The target was an SMI1/KNR4 family protein from Pasteurellaceae.

Target sequence: MQTKFNLYPKEQLPKNFKFPQSYIDLSSNMEKINELEYFPWWFEDPDYENSEIEDSVYLYSKAIEKLTGVADLISFARDGDWAACFKLTDYSGNPRVYVHDLGNEANKYECKDFDEWLAEEIKRAKEH

Starting minibinder: HIMTRKEIRKESRKIIKRLFEEGKEDEWLESVLVLGRIIKIANNPKHLEEATEKLNEYIKKIQ

Predicted starting complex, target first:
Amino acid sequence: MQTKFNLYPKEQLPKNFKFPQSYIDLSSNMEKINELEYFPWWFEDPDYENSEIEDSVYLYSKAIEKLTGVADLISFARDGDWAACFKLTDYSGNPRVYVHDLGNEANKYECKDFDEWLAEEIKRAKEH
Amino acid sequence: HIMTRKEIRKESRKIIKRLFEEGKEDEWLESVLVLGRIIKIANNPKHLEEATEKLNEYIKKIQ
Repeated sequence: MQTKFNLYPKEQLPKNFKFPQSYIDLSSNMEKINELEYFPWWFEDPDYENSEIEDSVYLYSKAIEKLTGVADLISFARDGDWAACFKLTDYSGNPRVYVHDLGNEANKYECKDFDEWLAEEIKRAKEH
Repeated sequence: HIMTRKEIRKESRKIIKRLFEEGKEDEWLESVLVLGRIIKIANNPKHLEEATEKLNEYIKKIQ
């Protein structure tokens, strides 16, 4: 059972971009996710591959821009071909969340921040 | 045979990563969409057989 996830290295992020504190807190203790019977989103799992933390997310972030036409997205969670992203140009310290269905972009939507996105996804997981 | 969710994700990500590293951009982008959908299907344990079948079909197609 995954108990934590890797954050993107600070040196690869824009100087003024900050992950929201609740995302950072979750990265070190995934208990609220792990108590669920089902949660389909995955975060950057240190046990997947011997590659660097950026490897799989960096790969998908490049594809996300090419497939959507939206620049500066960084994915922080994936559900297959769905990606939940921040924008690297959002310097608020609590960035808006952009959710993309790469297979059908008509399904894309936004959440005001990470806490809203996580609360909705936990609710959805409980209803599955 | 029916693959697990982890096996489907691992095999799919290996293909996507390989296509990216080989510089096959069109094939890489197609694999992101096709294998991404298969991974999403596999995230629901009720659909693992469907995801396995689709993955095996895709692997055969791209050989």

All structures here were computed rather than measured, so every effect on binding is a prediction.

The first variant, R13T/L29F/K40M, was far less likely to bind than the starting design, by the model. Originally, binder Arg13 met target Trp42 and Ser56, Leu29 lay against the target's Ala63, Lys66 and Leu67, and Lys40 paired with target Asp79. The variant had no reliable placement, so no single substitution could be blamed.

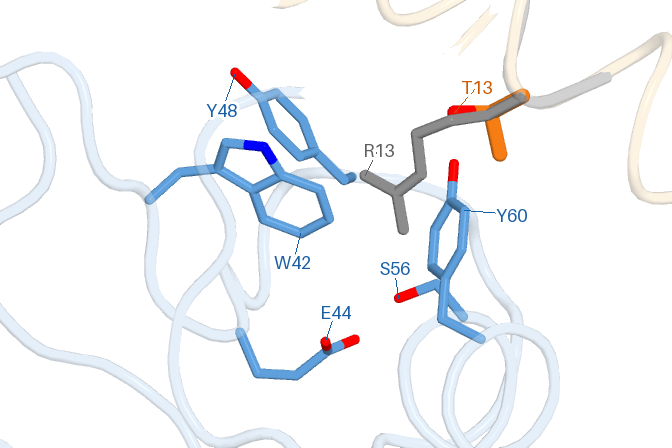
R13T overlaid on the earlier pose near target Trp42 and Ser56, with the old side chain gray, the new orange and target residues blue. Dashes in these pictures mark polar contacts in a single prediction; the description keeps to bonds found in a majority of the models.

R9L/F20N/R37K lowered the predicted chance of binding. Binder Leu9 still touched target Trp42, but the small, polar Asn20 gave up phenylalanine's packing against target Leu59 and Lys62. Binder Lys37 kept the salt bridge to target Asp81 and lost the one to Asp101. Either loss could have mattered.

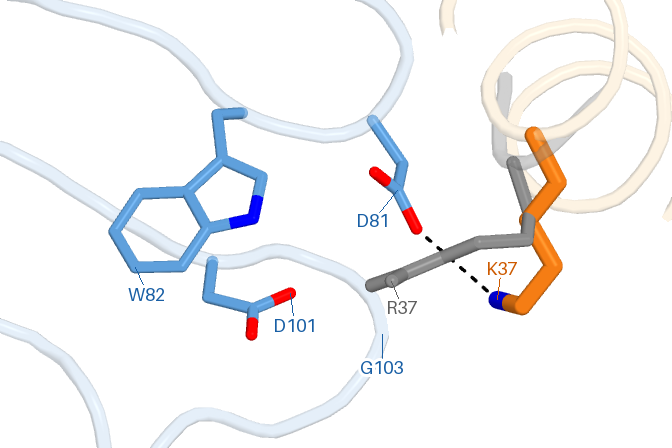
R37K beside target Asp81 and Asp101.

With K6R/R9K/W28F, the model again made binding less likely. Binder Arg6 gained a hydrogen bond to target Tyr48, and Lys9 stayed on target Trp42. However, binder Phe28 no longer reached target Lys62 as the broader tryptophan had, and Arg37 lost its bridge to target Asp101. These losses may have outweighed the gains.

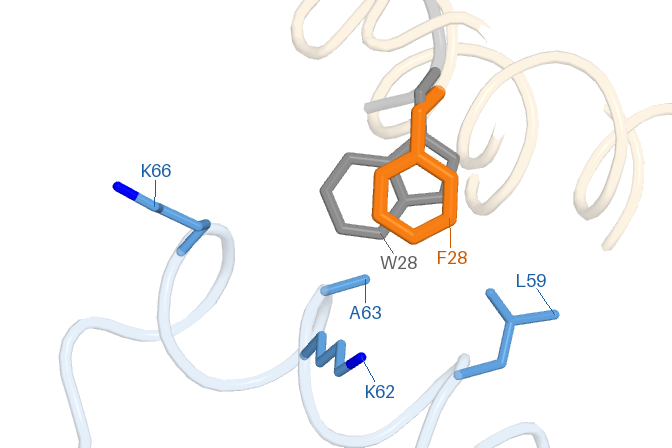
W28F beside target Leu59, Lys62 and Ala63.

R5A/N43R/N44R was more likely to bind, by the model, and became the running best. Binder Asn43 had hydrogen-bonded to target Asp79; the longer arginine bonded to the backbone of target Phe39 and Pro40 and rested against Trp42. Binder Arg44 added packing against target Tyr38, while Ala5 surrendered a hydrogen bond to target Pro40. Fuller engagement of this target loop plausibly explained the gain, though no substitution was tested alone.

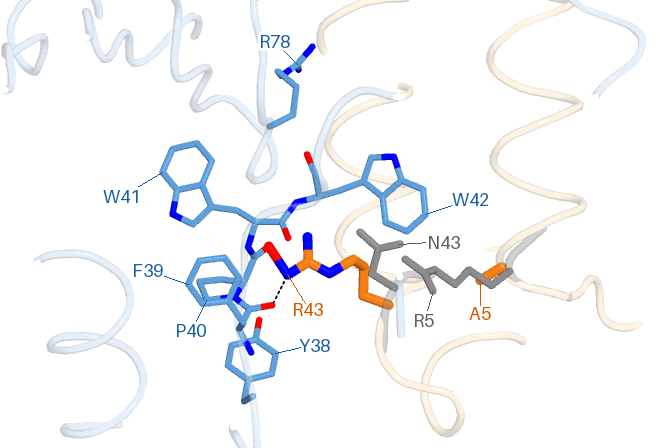
N43R and R5A near target Phe39, Pro40 and Trp42, with the old binder overlaid on the new pose.

Made on that design, K17L/F20L/L29A sharply reduced the modelled likelihood of binding. Binder position 17 moved from target Leu59 to Ser56, while Leu20 kept contact with Leu59. Binder Ala29 fell short of target Ala63, and binder Ile16 left target Tyr60, suggesting looser packing along the target helix.

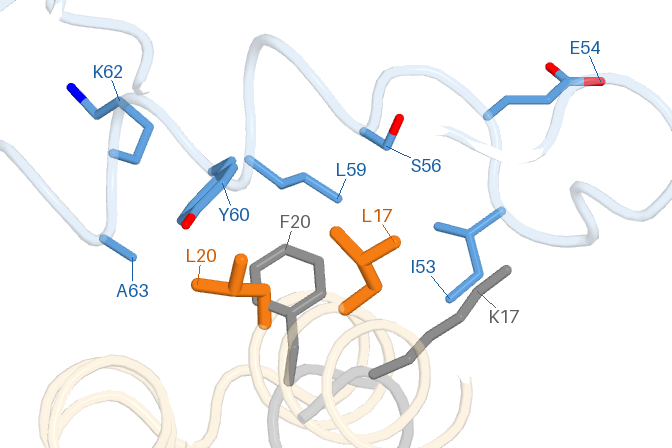
K17L and F20L near target Ser56 and Leu59.

K6R/V32I/R43N came out less likely to bind than the running best, by the model. Binder Arg6 gained a salt bridge to target Asp45, but Ile32, now against target Tyr60, lacked valine's backbone hydrogen bond to target Arg78. Binder Asn43 bonded to target Pro40 and Asp79 while missing Phe39 and Trp42, perhaps for lack of reach.

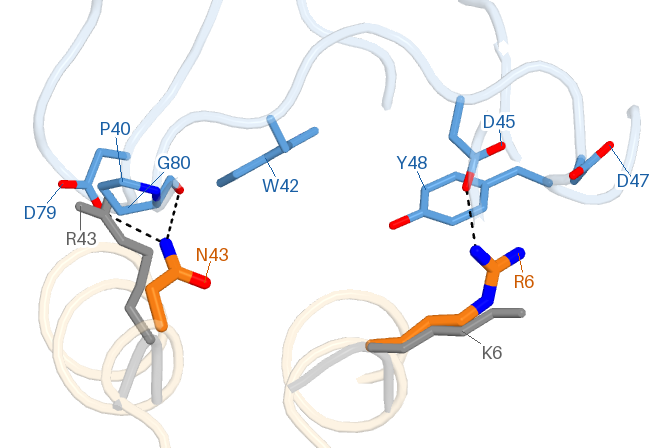
R43N and K6R near target Pro40, Asp45 and Asp79, with the old binder overlaid on the new pose.

For W28Q/G36H/R43V, predicted binding was far less likely, and no dependable complex emerged. Binder Trp28 had covered target Leu59, Lys62, Ala63 and Lys66, and Gly36 had grazed target Arg78 and Gly80. Histidine may have crowded that spot, while valine's side chain could not replace the hydrogen bonds of binder Arg43.

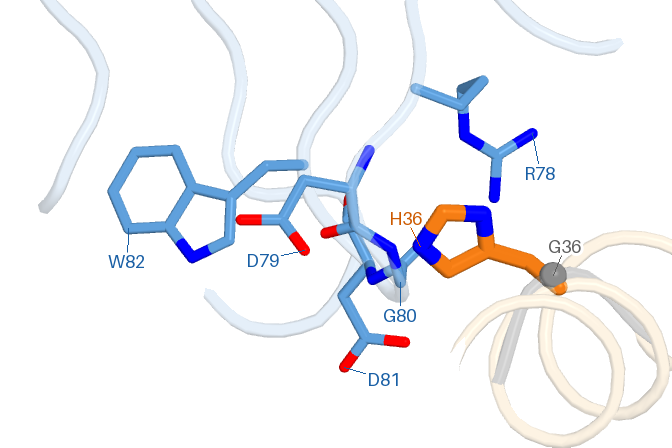
G36H overlaid on the earlier pose near target Arg78 and Gly80.

The model rated K6E/F20Y/L33A much less likely to bind. Binder Glu6 made no lasting contact, and Tyr20 kept target Leu59 while adding a hydrogen bond to Lys62. Binder Leu33 had nestled against target Leu67 and Leu102, whereas alanine only brushed the surface. That lost hydrophobic packing, along with the broken bridge from binder Arg37 to target Asp81, probably contributed.

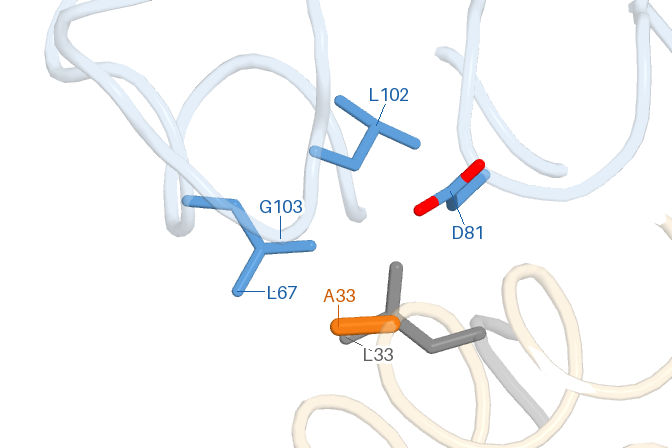
L33A beside target Leu67 and Leu102.

W28E/K40N/R43I also brought a large drop in the predicted chance of binding. Binder Glu28 scarcely met the helix that tryptophan had covered. Binder Asn40 traded a salt bridge with target Asp79 for a hydrogen bond to the Gly80 backbone, and Ile43 touched target Trp42 without bonding to the loop. Several anchors seemed to weaken together.

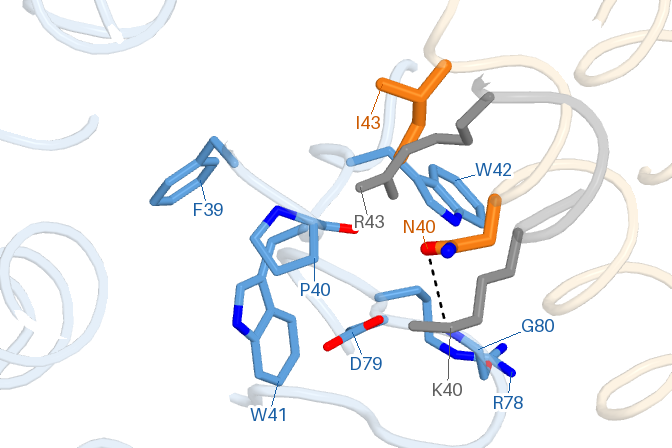
K40N and R43I near target Trp42, Asp79 and Gly80.

R43P, a single substitution, left the design far less likely to bind, by the model. The binder's proline kept none of arginine's contacts with target Phe39, Pro40 and Trp42. This isolated the position's importance, although proline can also distort a helix, and hydrogen bonds to target Asp45 and Arg78 disappeared too.

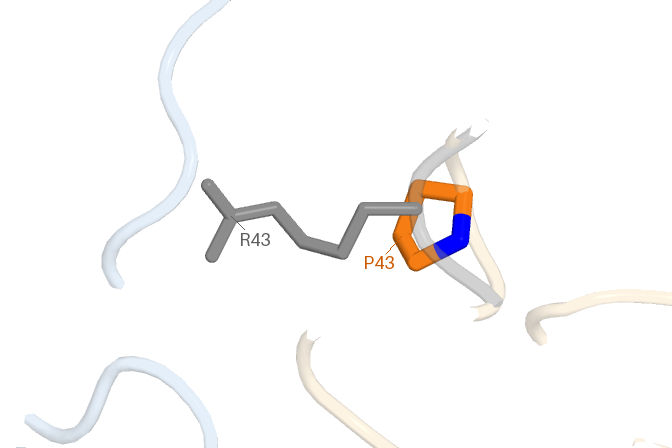
R43P, with the old binder overlaid on the new pose.

With F20L/V32L/R43D, the computed chance of binding fell steeply. The binder shifted: its Leu20 lost target Leu59, its Leu32 only skimmed target Ala63, and its Asp43 left the target loop. A negatively charged aspartate would be a poor partner for backbone carbonyls, which need hydrogen-bond donors.

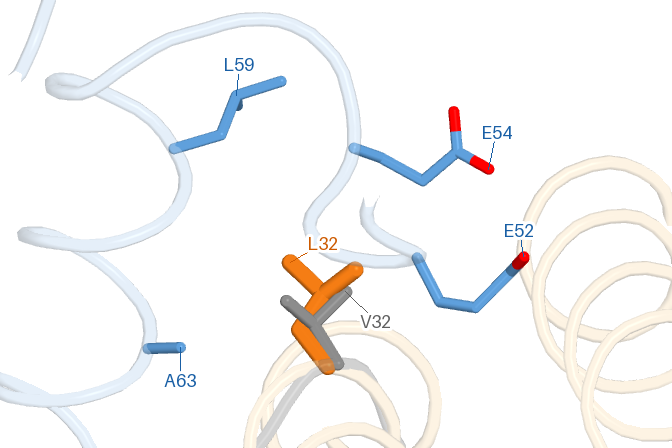
V32L near target Leu59 and Ala63, with the old binder overlaid on the new pose.

K14T/E25D/V32R was far less likely to bind, by the model, and could not be placed with confidence. Binder Lys14 had touched target Ile53, Glu25 had paired with target Lys66, and Val32 had sat against target Ala63. A long, charged arginine may have fitted badly in valine's space, and the shorter aspartate may have strained the salt bridge.

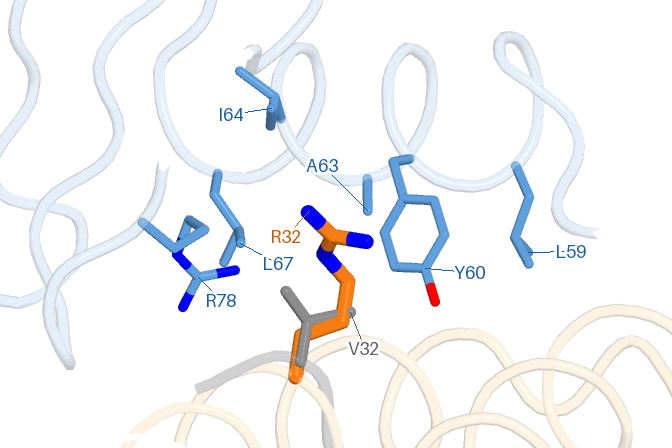
V32R overlaid on the earlier pose near target Tyr60, Ala63 and Arg78.

R9E/E25K/G36N made binding much less likely in the model, with no trustworthy arrangement to inspect. Binder Arg9 had lain on target Trp42, whose ring generally favors a positive neighbor over a negative one. Binder Lys25 might have repelled target Lys66, and Asn36 added bulk near target Gly80.

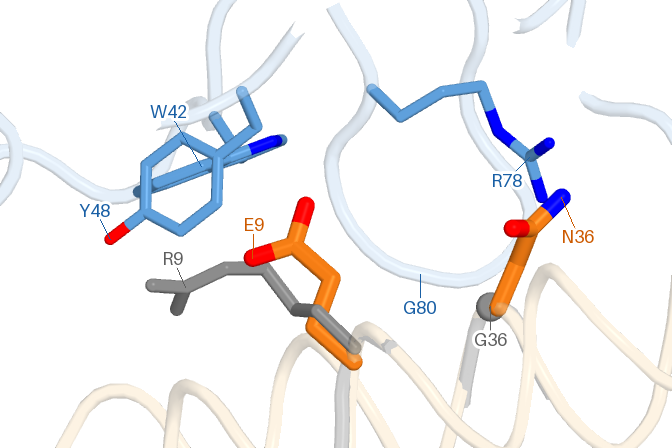
R9E and G36N overlaid on the earlier pose near target Trp42 and Gly80.

The prediction for W28M/L29I/G36R was likewise a far lower chance of binding. Binder Trp28 and Leu29 had both pressed against the target helix, and both changed shape while the tiny Gly36 became arginine. Crowding was plausible, but the binder's position was too uncertain to reveal new contacts.

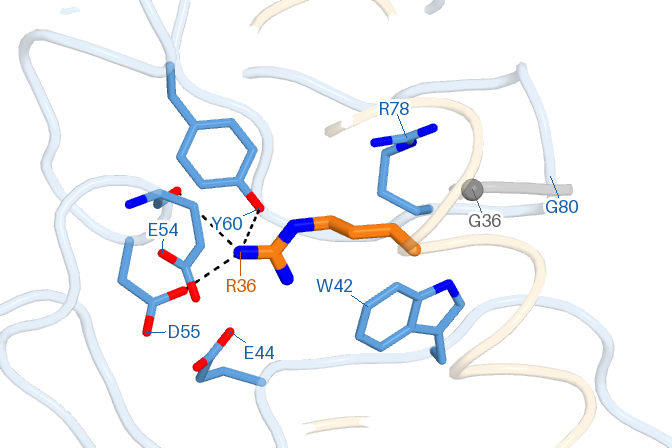
G36R with target Trp42, Tyr60 and Arg78.

R13K/R43Q/Q63N raised the modelled likelihood of binding and was carried forward as the running best. Binder Lys13 left target Ile53, kept the hydrogen bond to the target's Asp45 backbone, and added salt bridges to Asp45 and Asp55. Binder Gln43 bonded to the backbone of target Phe39, Pro40 and Trp41, suggesting that this loop needed a donor with reach more than a positive charge. Binder position 63 had no stable contact before or after.

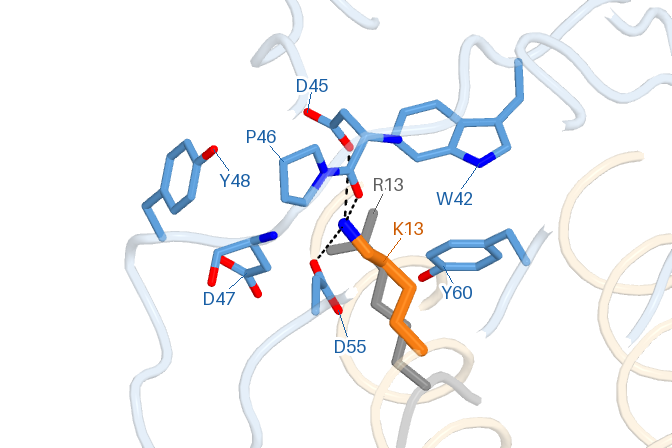
R13K beside target Asp45 and Asp55.

Against that design, K10R/L29S/G36A was far less likely to bind, by the model. Binder position 10 switched its salt bridge from target Glu49 to Asp47. The small, polar Ser29 of the binder kept target Lys66 but lost Ala63 and Leu67, a likely cost. Binder Ala36 grazed the same residues as glycine, although the nearby hydrogen bond from Val32 to target Arg78 vanished.

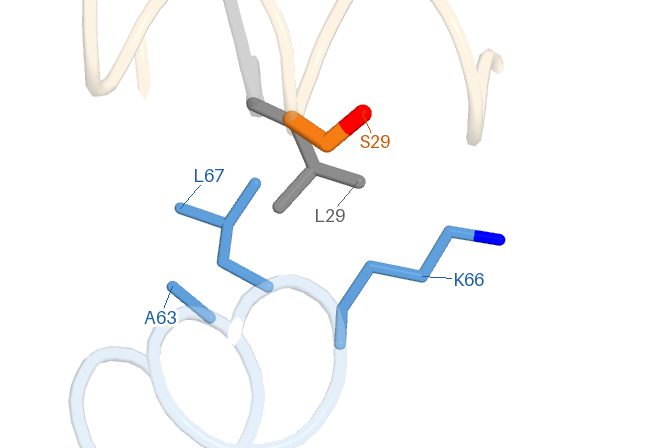
L29S beside target Ala63, Lys66 and Leu67.

K17H on its own was more likely to bind, by the model, and became the running best. Binder Lys17 had stretched along target Ile53, Glu54, Asp55 and Leu59, forming a salt bridge with Asp55. Histidine gave up that bridge and settled against target Ile53, Leu59 and Tyr60. Its compact ring apparently suited this largely hydrophobic patch better.

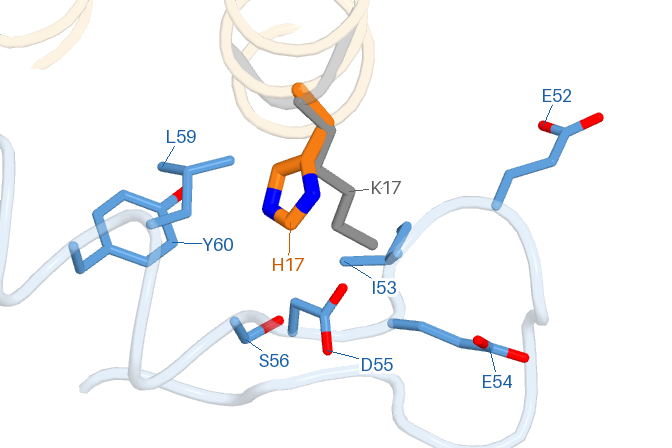
K17H beside target Ile53, Leu59 and Tyr60.

That design was the best overall. It carried R5A/R13K/K17H/N43Q/N44R/Q63N and, by the model, was far more likely to bind than the start, with a confidently predicted interface.

Final sequence: HIMTAKEIRKESKKIIHRLFEEGKEDEWLESVLVLGRIIKIAQRPKHLEEATEKLNEYIKKIN

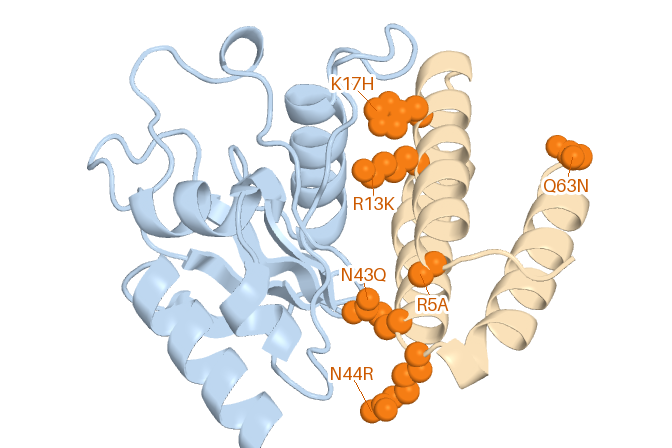
The whole final complex, with the target pale blue, the binder pale orange and side chains that differ from the start as orange spheres.

The predictions favored a binder that covered the target helix from Leu59 to Leu67 with substantial hydrophobic side chains: Ile16, Phe20, Trp28 and Leu29, joined by the ring of His17. Alongside them, the binder kept a compact Val32 near target Arg78 and Leu33 against target Leu102. At binder position 43, a long hydrogen-bond donor, glutamine or arginine, suited the backbone of target Phe39 and Pro40, with binder Arg44 on target Tyr38 and binder Arg9 and Ile39 on target Trp42. Polar contacts completed the interface, with binder Lys13, Glu25, Arg37 and Lys40 meeting target Asp45, Lys66, Asp81 and Asp79, respectively.

The predictions went against proline at binder position 43, and against variants that shrank the binder's Phe20, Trp28, Leu29 or Leu33, or enlarged its Val32 or Gly36. Only R43P and K17H were tested alone, so the other preferences remained inferences from combined substitutions.